Designing a minibinder against a copper-binding protein from Burkholderiales

The target is a copper-binding protein from Burkholderiales, possibly a single domain of it.

Target sequence: MSIIKFLALSIFTAAAFHTAIAADHSMSATASASANSTNSDMTDGEVKKIDKSANKITLKHGDIKNLDMPGMTMVFRLKDPAVLDTFKVGDKVKFKAEKADGAIFATEIQVAK

Starting binder sequence: PPPPEDVTAEDILALLEAMRREGLRGMREQMRDVLEEGDEESARLAYLYFRREYLEWRRRRAQ

Folding the sequences together gives this model.
């Protein structure tokens, strides 16, 4: 019934993976390029509110891919309250989002230009 | 596909209460914060996101 369609897709996928699998023998990923990709996992956001007494920052952020979270306005708690002194309402930021016990934390937050 | 459910205040309160009963303090607090600080669209999106997260968490725990 639908098996023929899956076979065609498998053939194309296998051809693409042959080049990726050959990397294991040919060392296609030389380490020289890996140091340049650290910022690709960050999420863009804009500071909407800062509450230093509660150690919270409200961000209007873009999609967070590692969480399958669409862009929205979310309130994040920060581990270090001194970090809040570096931001003001309206600042554009980049941050990483991590999930712990279902809650979401912003880590590695910094001002973006 | 059917249209997405409208999110009501009753839906949101029921989810917050379920999180309270299960001891999911961080998730509940964060969702409450969005209700207080975000706009209506963000409240709806947060509800949909945390509802999915809560149901997945409950499934893993309940077996």
């Amino acid at each position: 019934m639908s098996i023929i369609k899956f076979l065609a897709l498998s053939i194309f996928t296998a051809a693409a993976f042959h080049t990726a699998i050959a990397a294991d023998h040919s060392m296609s990923a030389t380490a020289s390029a890996s140091a340049n990709s650290t910022n690709s996992d960050m999420t863009d956001g804009e500071v909407k509110k800062i509450d230093k007494s509660a150690n919270k920052i409200t961000l209007k952020h873009g999609d967070i891919k590692n969480l399958d979270m669409p862009g929205m306005t979310m309130v994040f708690r920060l581990k270090d309250p001194a970090v809040l002194d570096t931001f003001k309402v309206g600042d554009k930021v980049k941050f990483k989002a991590e999930k712990a016990d279902g809650a979401i934390f912003a880590t590695e937050i910094q001002v973006a230009k | 596909p059917p249209p997405p459910e409208d999110v009501t205040a009753e839906d949101i309160l029921a989810l917050l209460e379920a999180m309270r009963r299960e001891g999911l303090r961080g998730m509940r607090e964060q969702m409450r914060d969005v209700l207080e600080e975000g706009d209506e669209e963000s409240a709806r999106l947060a509800y949909l996101y945390f509802r999915r997260e809560y149901l997945e968490w409950r499934r893993r725990r309940a077996q």

All structures and outcomes here are computed predictions, and none has been tested by experiment.

Round 1 introduces Ala46Gly/Glu53Pro into the starting binder, and predicted affinity decreases. Glu53, in the third helix, forms a salt bridge with the target's Lys99 that proline cannot replace, while position 46 only grazes the target's Met72 before and after. Both new residues tend to destabilize helices, which may explain why the pose shifts. The starting design remains the template, the best design so far, on which each round builds.

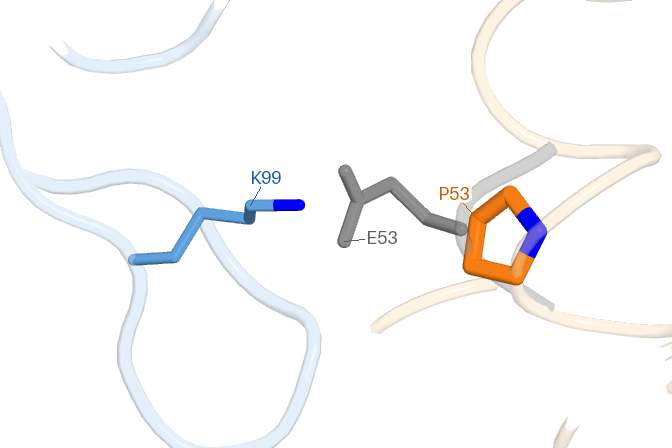
Glu53Pro beside the target's Lys99, with the old side chain in gray, the new one in orange and target residues in blue. Only one of the repeated predictions is pictured each time, with dashes for its possible hydrogen bonds; the description keeps to bonds found in a majority of the models.

Round 2 tries Gln30Ile/Ser42Asp, and predicted affinity falls. Gln30, in the second helix, hydrogen-bonds to the backbone of the target's Val75 and Ile104. Isoleucine still packs against the target's Met74 but has no polar group for those bonds, a plausible cost. Asp42 reproduces serine's contacts with the target's Thr73.

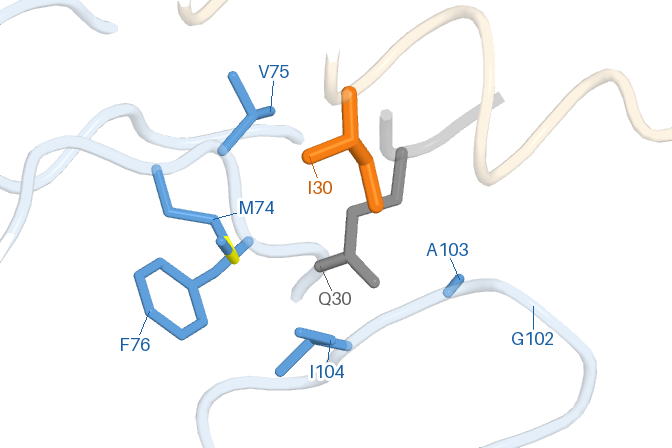
Gln30Ile near the target's Met74, Val75, Ala103 and Ile104.

In round 3, Gly26Met/Glu37Asn leaves predicted affinity about the same. Met26 adds packing against the target's Ala103 and Phe105, while Asn37 trades a salt bridge with the target's Lys49 for a hydrogen bond. A gain and a loss may cancel, and neither mutation is kept.

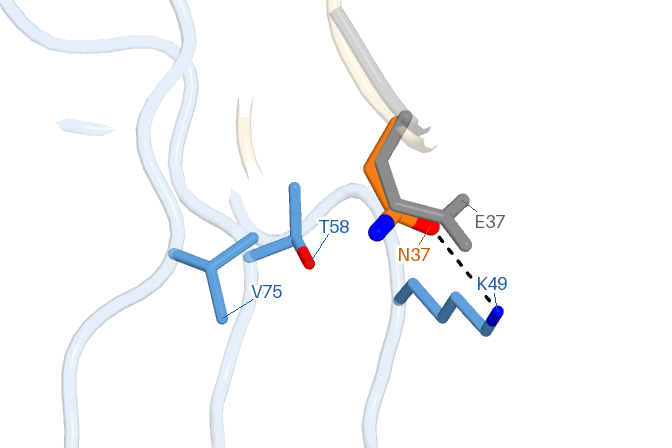
Glu37Asn with the target's Lys49, Thr58 and Val75, the old binder overlaid on the new pose.

Round 4 makes Ala14Glu/Glu29Gln, with no appreciable change in predicted affinity. Position 14, in the first helix, has no steady contact with the target. Gln29 gives up the salt bridge to the target's Lys56 and rests against its Arg77, which now pairs with the binder's Asp33, perhaps in compensation. The template is unchanged.

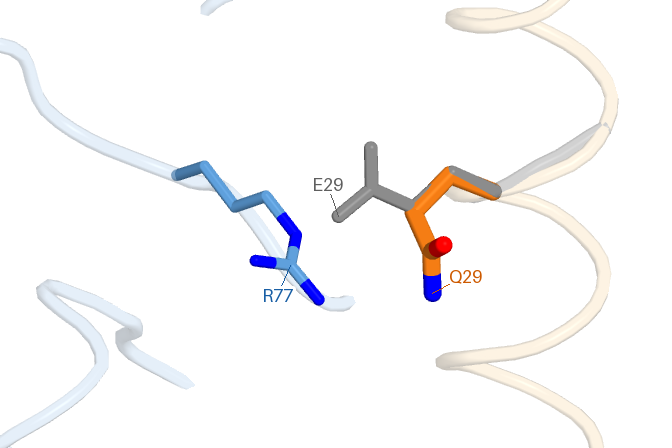
Glu29Gln next to the target's Arg77, the old binder overlaid on the new pose.

With Pro4Val/Asp39Pro in round 5, predicted affinity increases. Position 4 stays clear of the target, but Pro39, in the loop between the second and third helices, packs against the target's Thr73, where aspartate made no lasting contact. Proline may also stiffen the loop. In the shifted pose, the binder's Glu29 and Asp33 pair with the target's Arg77, and its Arg52 reaches the backbone of the target's Leu67. Both mutations enter the template.

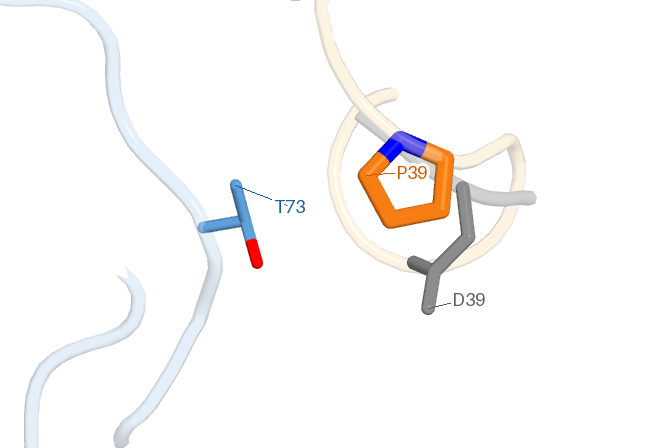
Asp39Pro beside the target's Thr73.

Round 6 tests Gln30Tyr/Val34Phe, and predicted affinity decreases sharply. Both original residues pack against the target's Met74, and two aromatic rings may be too bulky there. The variant cannot be placed reliably on the target, so this explanation is tentative.

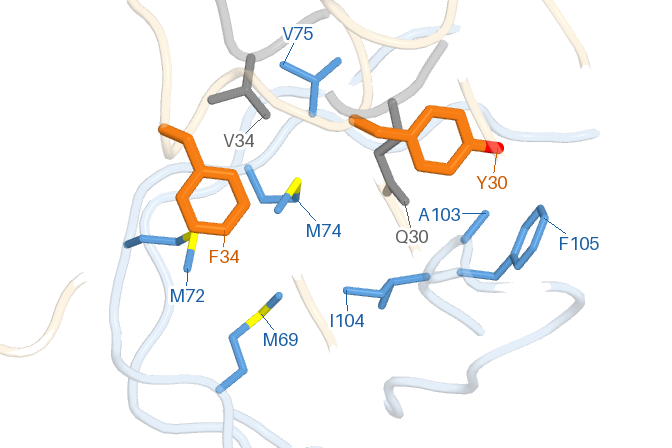
Gln30Tyr/Val34Phe laid onto the template's pose, near the target's Met72, Met74, Val75 and Ile104.

Glu29Asn/Gln30Ile, in round 7, brings a large decrease in predicted affinity. Asn29 loses the salt bridge to the target's Arg77, and Ile30 again offers packing without hydrogen bonds. New polar contacts appear elsewhere as the binder shifts, but apparently cannot replace these neighboring anchors.

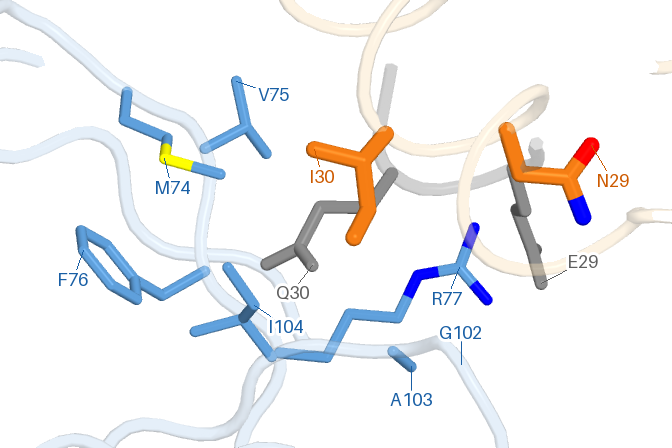
Gln30Ile/Glu29Asn with the target's Met74, Arg77, Ala103 and Ile104.

In round 8 the mutations are Asp33Tyr/Tyr49Phe, and predicted affinity drops steeply. Asp33 pairs with both Lys56 and Arg77 of the target, whereas uncharged tyrosine only packs against Lys56 and Val75. In the third helix, Phe49 keeps the target's Met69 and Ile104 but loses its Leu67. Either change could contribute, though the lost charge is a likely cost beside two basic residues.

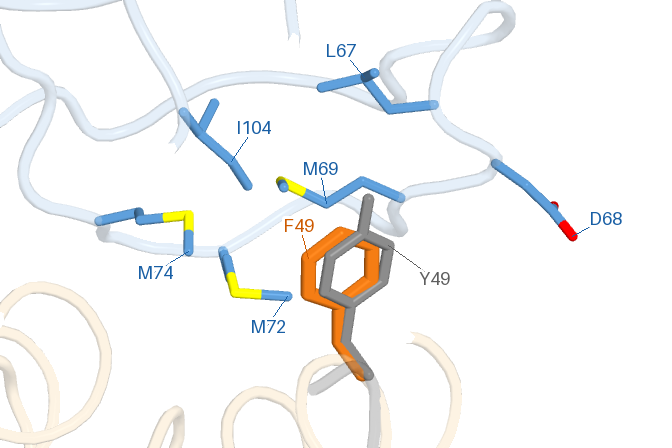
Tyr49Phe among the target's Leu67, Met69 and Ile104, the old binder overlaid on the new pose.

Round 9 combines Glu29Tyr/Val34Gly, and predicted affinity is much lower. No dependable pose emerges, so only the old contacts offer clues. Tyrosine removes the charge facing the target's Arg77, while glycine removes the side chain covering its Met74 and may loosen the helix.

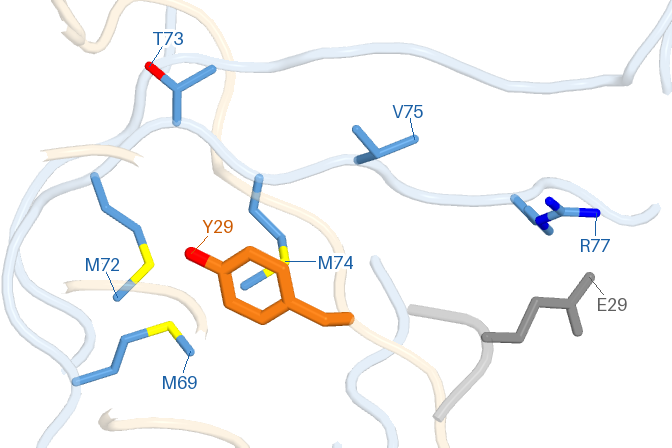
Glu29Tyr laid onto the template's pose, with the target's Met74, Val75 and Arg77.

Predicted affinity decreases with Glu29Lys/Ser42Asp in round 10. Lys29 puts a positive charge near the target's Arg77, and the salt bridge disappears. Asp42 keeps the bond to the backbone of the target's Thr73 and swaps packing on that residue for another hydrogen bond. The charge reversal seems the likelier cause, although Asp42 also accompanied the decrease in round 2.

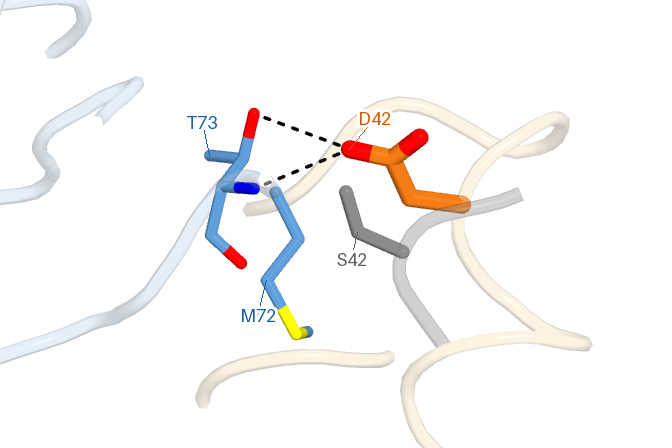
Ser42Asp beside the target's Met72 and Thr73.

Round 11 introduces Gln30Asp/Glu36Arg, and predicted affinity increases. Asp30 gives up glutamine's packing and its bond to the target's Val75, but keeps the backbone bond to Ile104 and takes over from the binder's Asp33 in pairing with Arg77. Arg36 only brushes the target's Ala8. As the pose adjusts, the binder's Glu29 regains the target's Lys56, and Val34 and Ser42 settle against the target's Met72. An acid appears well suited to this basic patch, and the pair is carried forward.

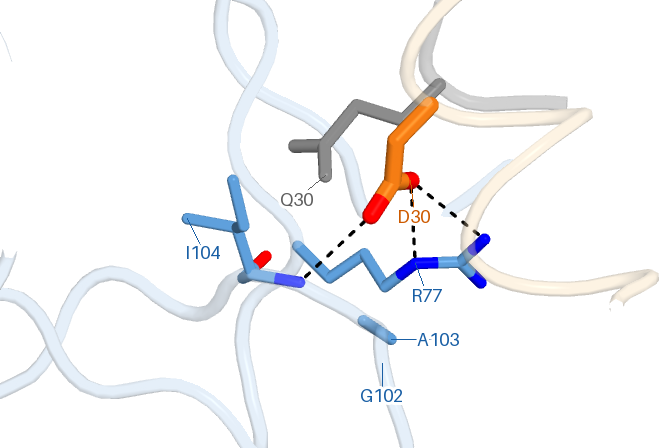
Gln30Asp with the target's Arg77 and Ile104, the old binder overlaid on the new pose.

In round 12, Leu16Asn/Phe50Tyr greatly decreases predicted affinity. Tyr50 keeps phenylalanine's contact with the target's Met74 but loses Ile104, perhaps because a hydroxyl fits poorly on this nonpolar surface. Position 16 makes no steady target contact in either design, though asparagine could weaken the binder's own helical packing.

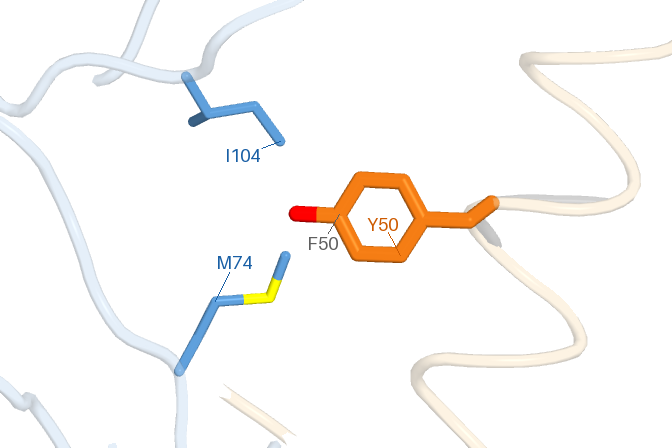
Phe50Tyr next to the target's Met74 and Ile104.

Round 13 tries Arg32Leu/Tyr49Trp, and the decrease in predicted affinity is large. Neither residue at position 32 engages the target. Trp49 adds the target's Met74 to tyrosine's partners, but the binder moves, Glu29 loses both salt bridges, and Asp30 loses its bond to the target's Ile104. The larger ring may gain local packing at the expense of the polar contacts.

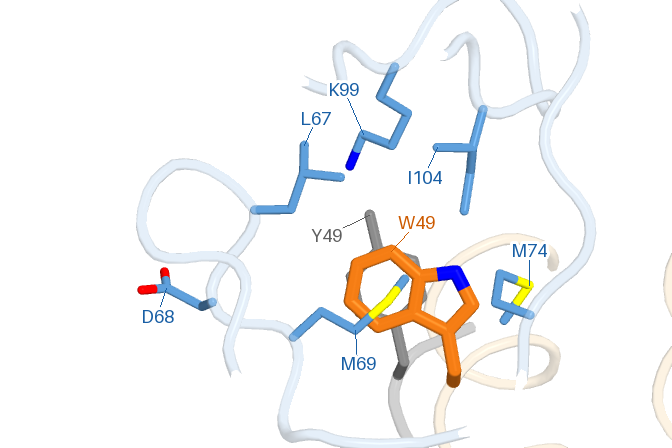
Tyr49Trp among the target's Leu67, Met69, Met74 and Ile104.

Asp30Gln/Tyr49Trp follows in round 14, and predicted affinity goes down. Gln30 recovers its earlier contacts but forfeits the salt bridge to the target's Arg77. Trp49 gains a bond to the backbone of the target's Leu67 and touches its Lys99, yet the neighboring Phe50 loses the target's Ile104. Again, tryptophan's extra contacts coincide with losses elsewhere.

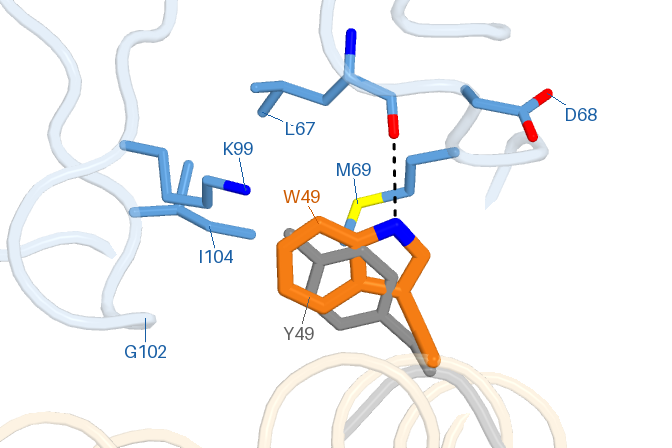
Tyr49Trp with the target's Leu67, Met69, Lys99 and Ile104, the old binder overlaid on the new pose.

Round 15 makes Gly26Phe/Tyr49Phe, which decreases predicted affinity. In this template the backbone of Gly26 hydrogen-bonds to the target's Arg77, and Phe26 replaces that bond with packing. Phe49 reaches the target's Met74 but loses Leu67, as in round 8, suggesting that tyrosine's hydroxyl helps the ring reach across this patch.

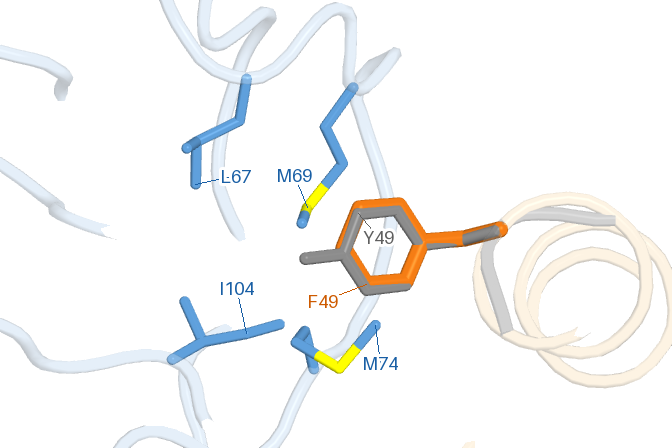
Tyr49Phe near the target's Leu67, Met69, Met74 and Ile104, the old binder overlaid on the new pose.

With Leu16Gln/Gly26Ala in round 16, predicted affinity falls a long way. Ala26 is left only grazing the target's Arg77, and the shifted binder loses the bond from Asp30 to the target's Ile104. Position 16 again has no steady target contact, but a second large decrease with a polar residue there hints at a structural role for leucine.

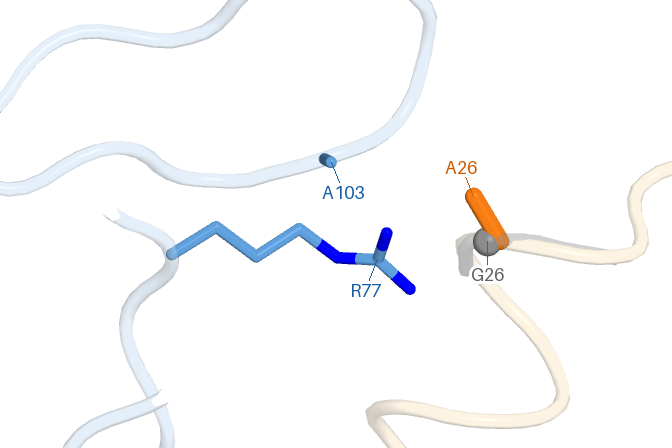
Gly26Ala beside the target's Arg77 and Ala103, the old binder overlaid on the new pose.

Round 17 pairs Gly26Ala/Arg32Leu, and predicted affinity increases. Ala26 keeps the backbone bond to the target's Arg77 and adds packing against Ala103. Leu32 finds a nonpolar partner, Ile11 in the target's N-terminal helix, where arginine had none. Both join the template. Each appeared earlier in a much poorer variant, which points to Tyr49Trp and Leu16Gln as the likelier liabilities in rounds 13 and 16.

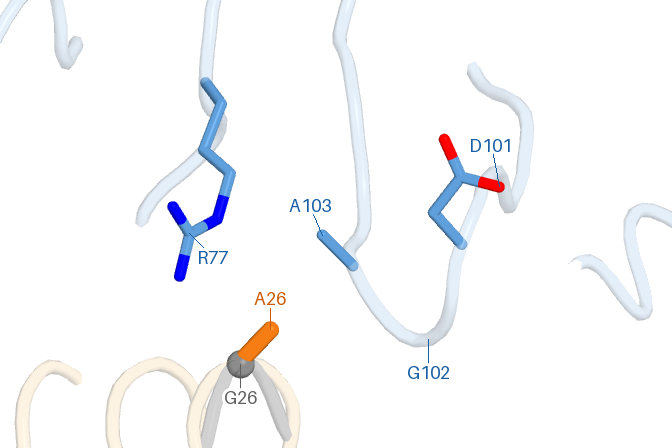
Gly26Ala with the target's Arg77, Gly102 and Ala103, the old binder overlaid on the new pose.

In round 18, Ala26Leu/Glu37Ser decreases predicted affinity substantially. Leu26 keeps alanine's contacts, although the adjacent Met27 loses its backbone bond to the target's Gly102. Ser37 loses the salt bridge to the target's Lys49 and scarcely reaches Val75. Since the variant with Met26 and Asn37 held level in round 3, losing hold of Lys49 altogether may matter more than bulk at position 26.

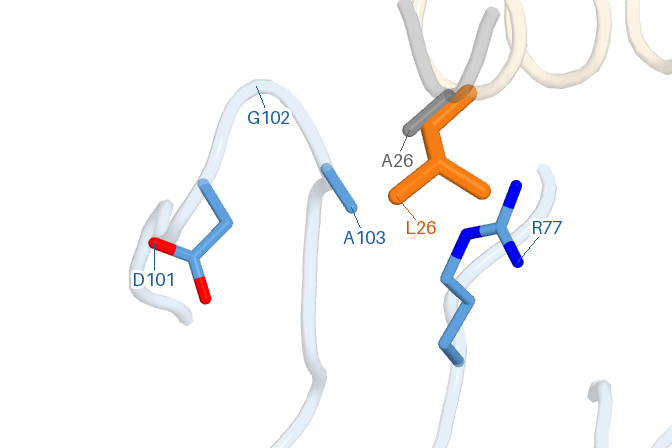
Ala26Leu near the target's Arg77, Gly102 and Ala103.

Round 19 tests Met31Phe/Gly38Ala, and predicted affinity is essentially unchanged. Position 31 has no steady target contact. In the loop, Ala38 exchanges glycine's backbone bond to the target's Lys5 for packing on its Thr73, seemingly an even trade. Neither mutation is kept.

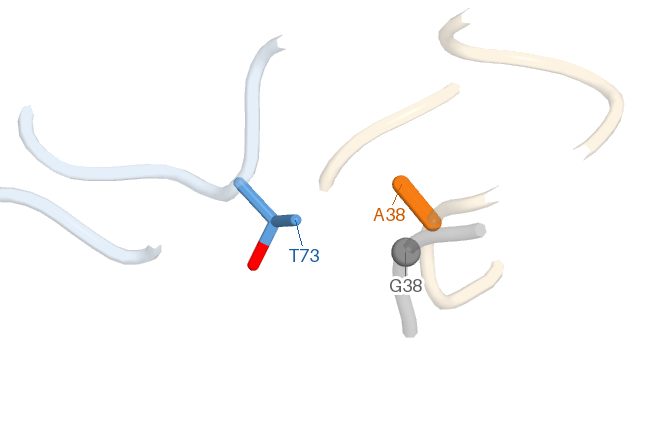
Gly38Ala next to the target's Thr73.

The best design is therefore the template from round 17, carrying Pro4Val/Gly26Ala/Gln30Asp/Arg32Leu/Glu36Arg/Asp39Pro. Its interface is modelled with confidence, and its predicted affinity is far above that of the starting binder.

Final binder sequence: PPPVEDVTAEDILALLEAMRREGLRAMREDMLDVLREGPEESARLAYLYFRREYLEWRRRRAQ

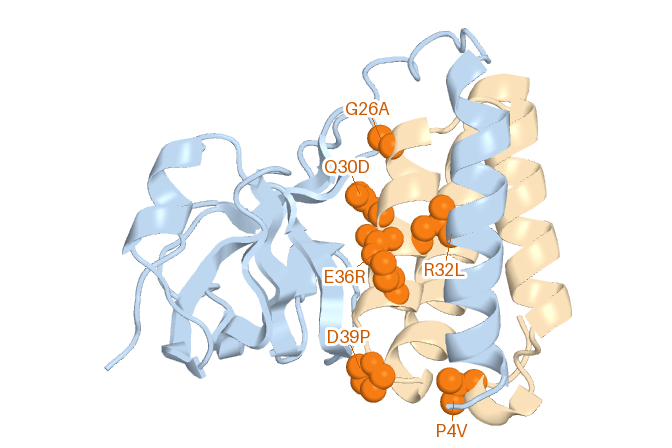
The final complex, with the target in pale blue, the binder in pale orange and side chains that differ from the start as orange spheres.

Because mutations came in pairs, the preference at any one position is an inference. The predictions favor an acidic face on the binder's second helix, with Glu29, Asp30, Asp33 and Glu37 meeting the target's Lys49, Lys56 and Arg77. In the third helix, Glu53 pairs with the target's Lys99 and Arg52 with its Asp68. Beside these charges, the binder's Val34, Leu45, Tyr49 and Phe50 cover the nonpolar patch formed by the target's Leu67, Met69, Met72 and Met74. Ala26 suits the target's Arg77 and Ala103, and Pro39 and Ser42 suit its Thr73. The target's N-terminal helix takes nonpolar side chains, with the binder's Leu13, Leu16 and Leu32 all meeting Ile11 in the final model.

The predictions disfavor nonpolar or aromatic residues at binder position 30, a positive charge at 29, loss of the acid at 33, and a side chain at 37 too short to reach the target's Lys49. They also argue against polar replacements for Leu16, glycine or proline within the contacting helices, and changes of size at Val34, Tyr49 or Phe50, where even an added contact can come with the loss of others.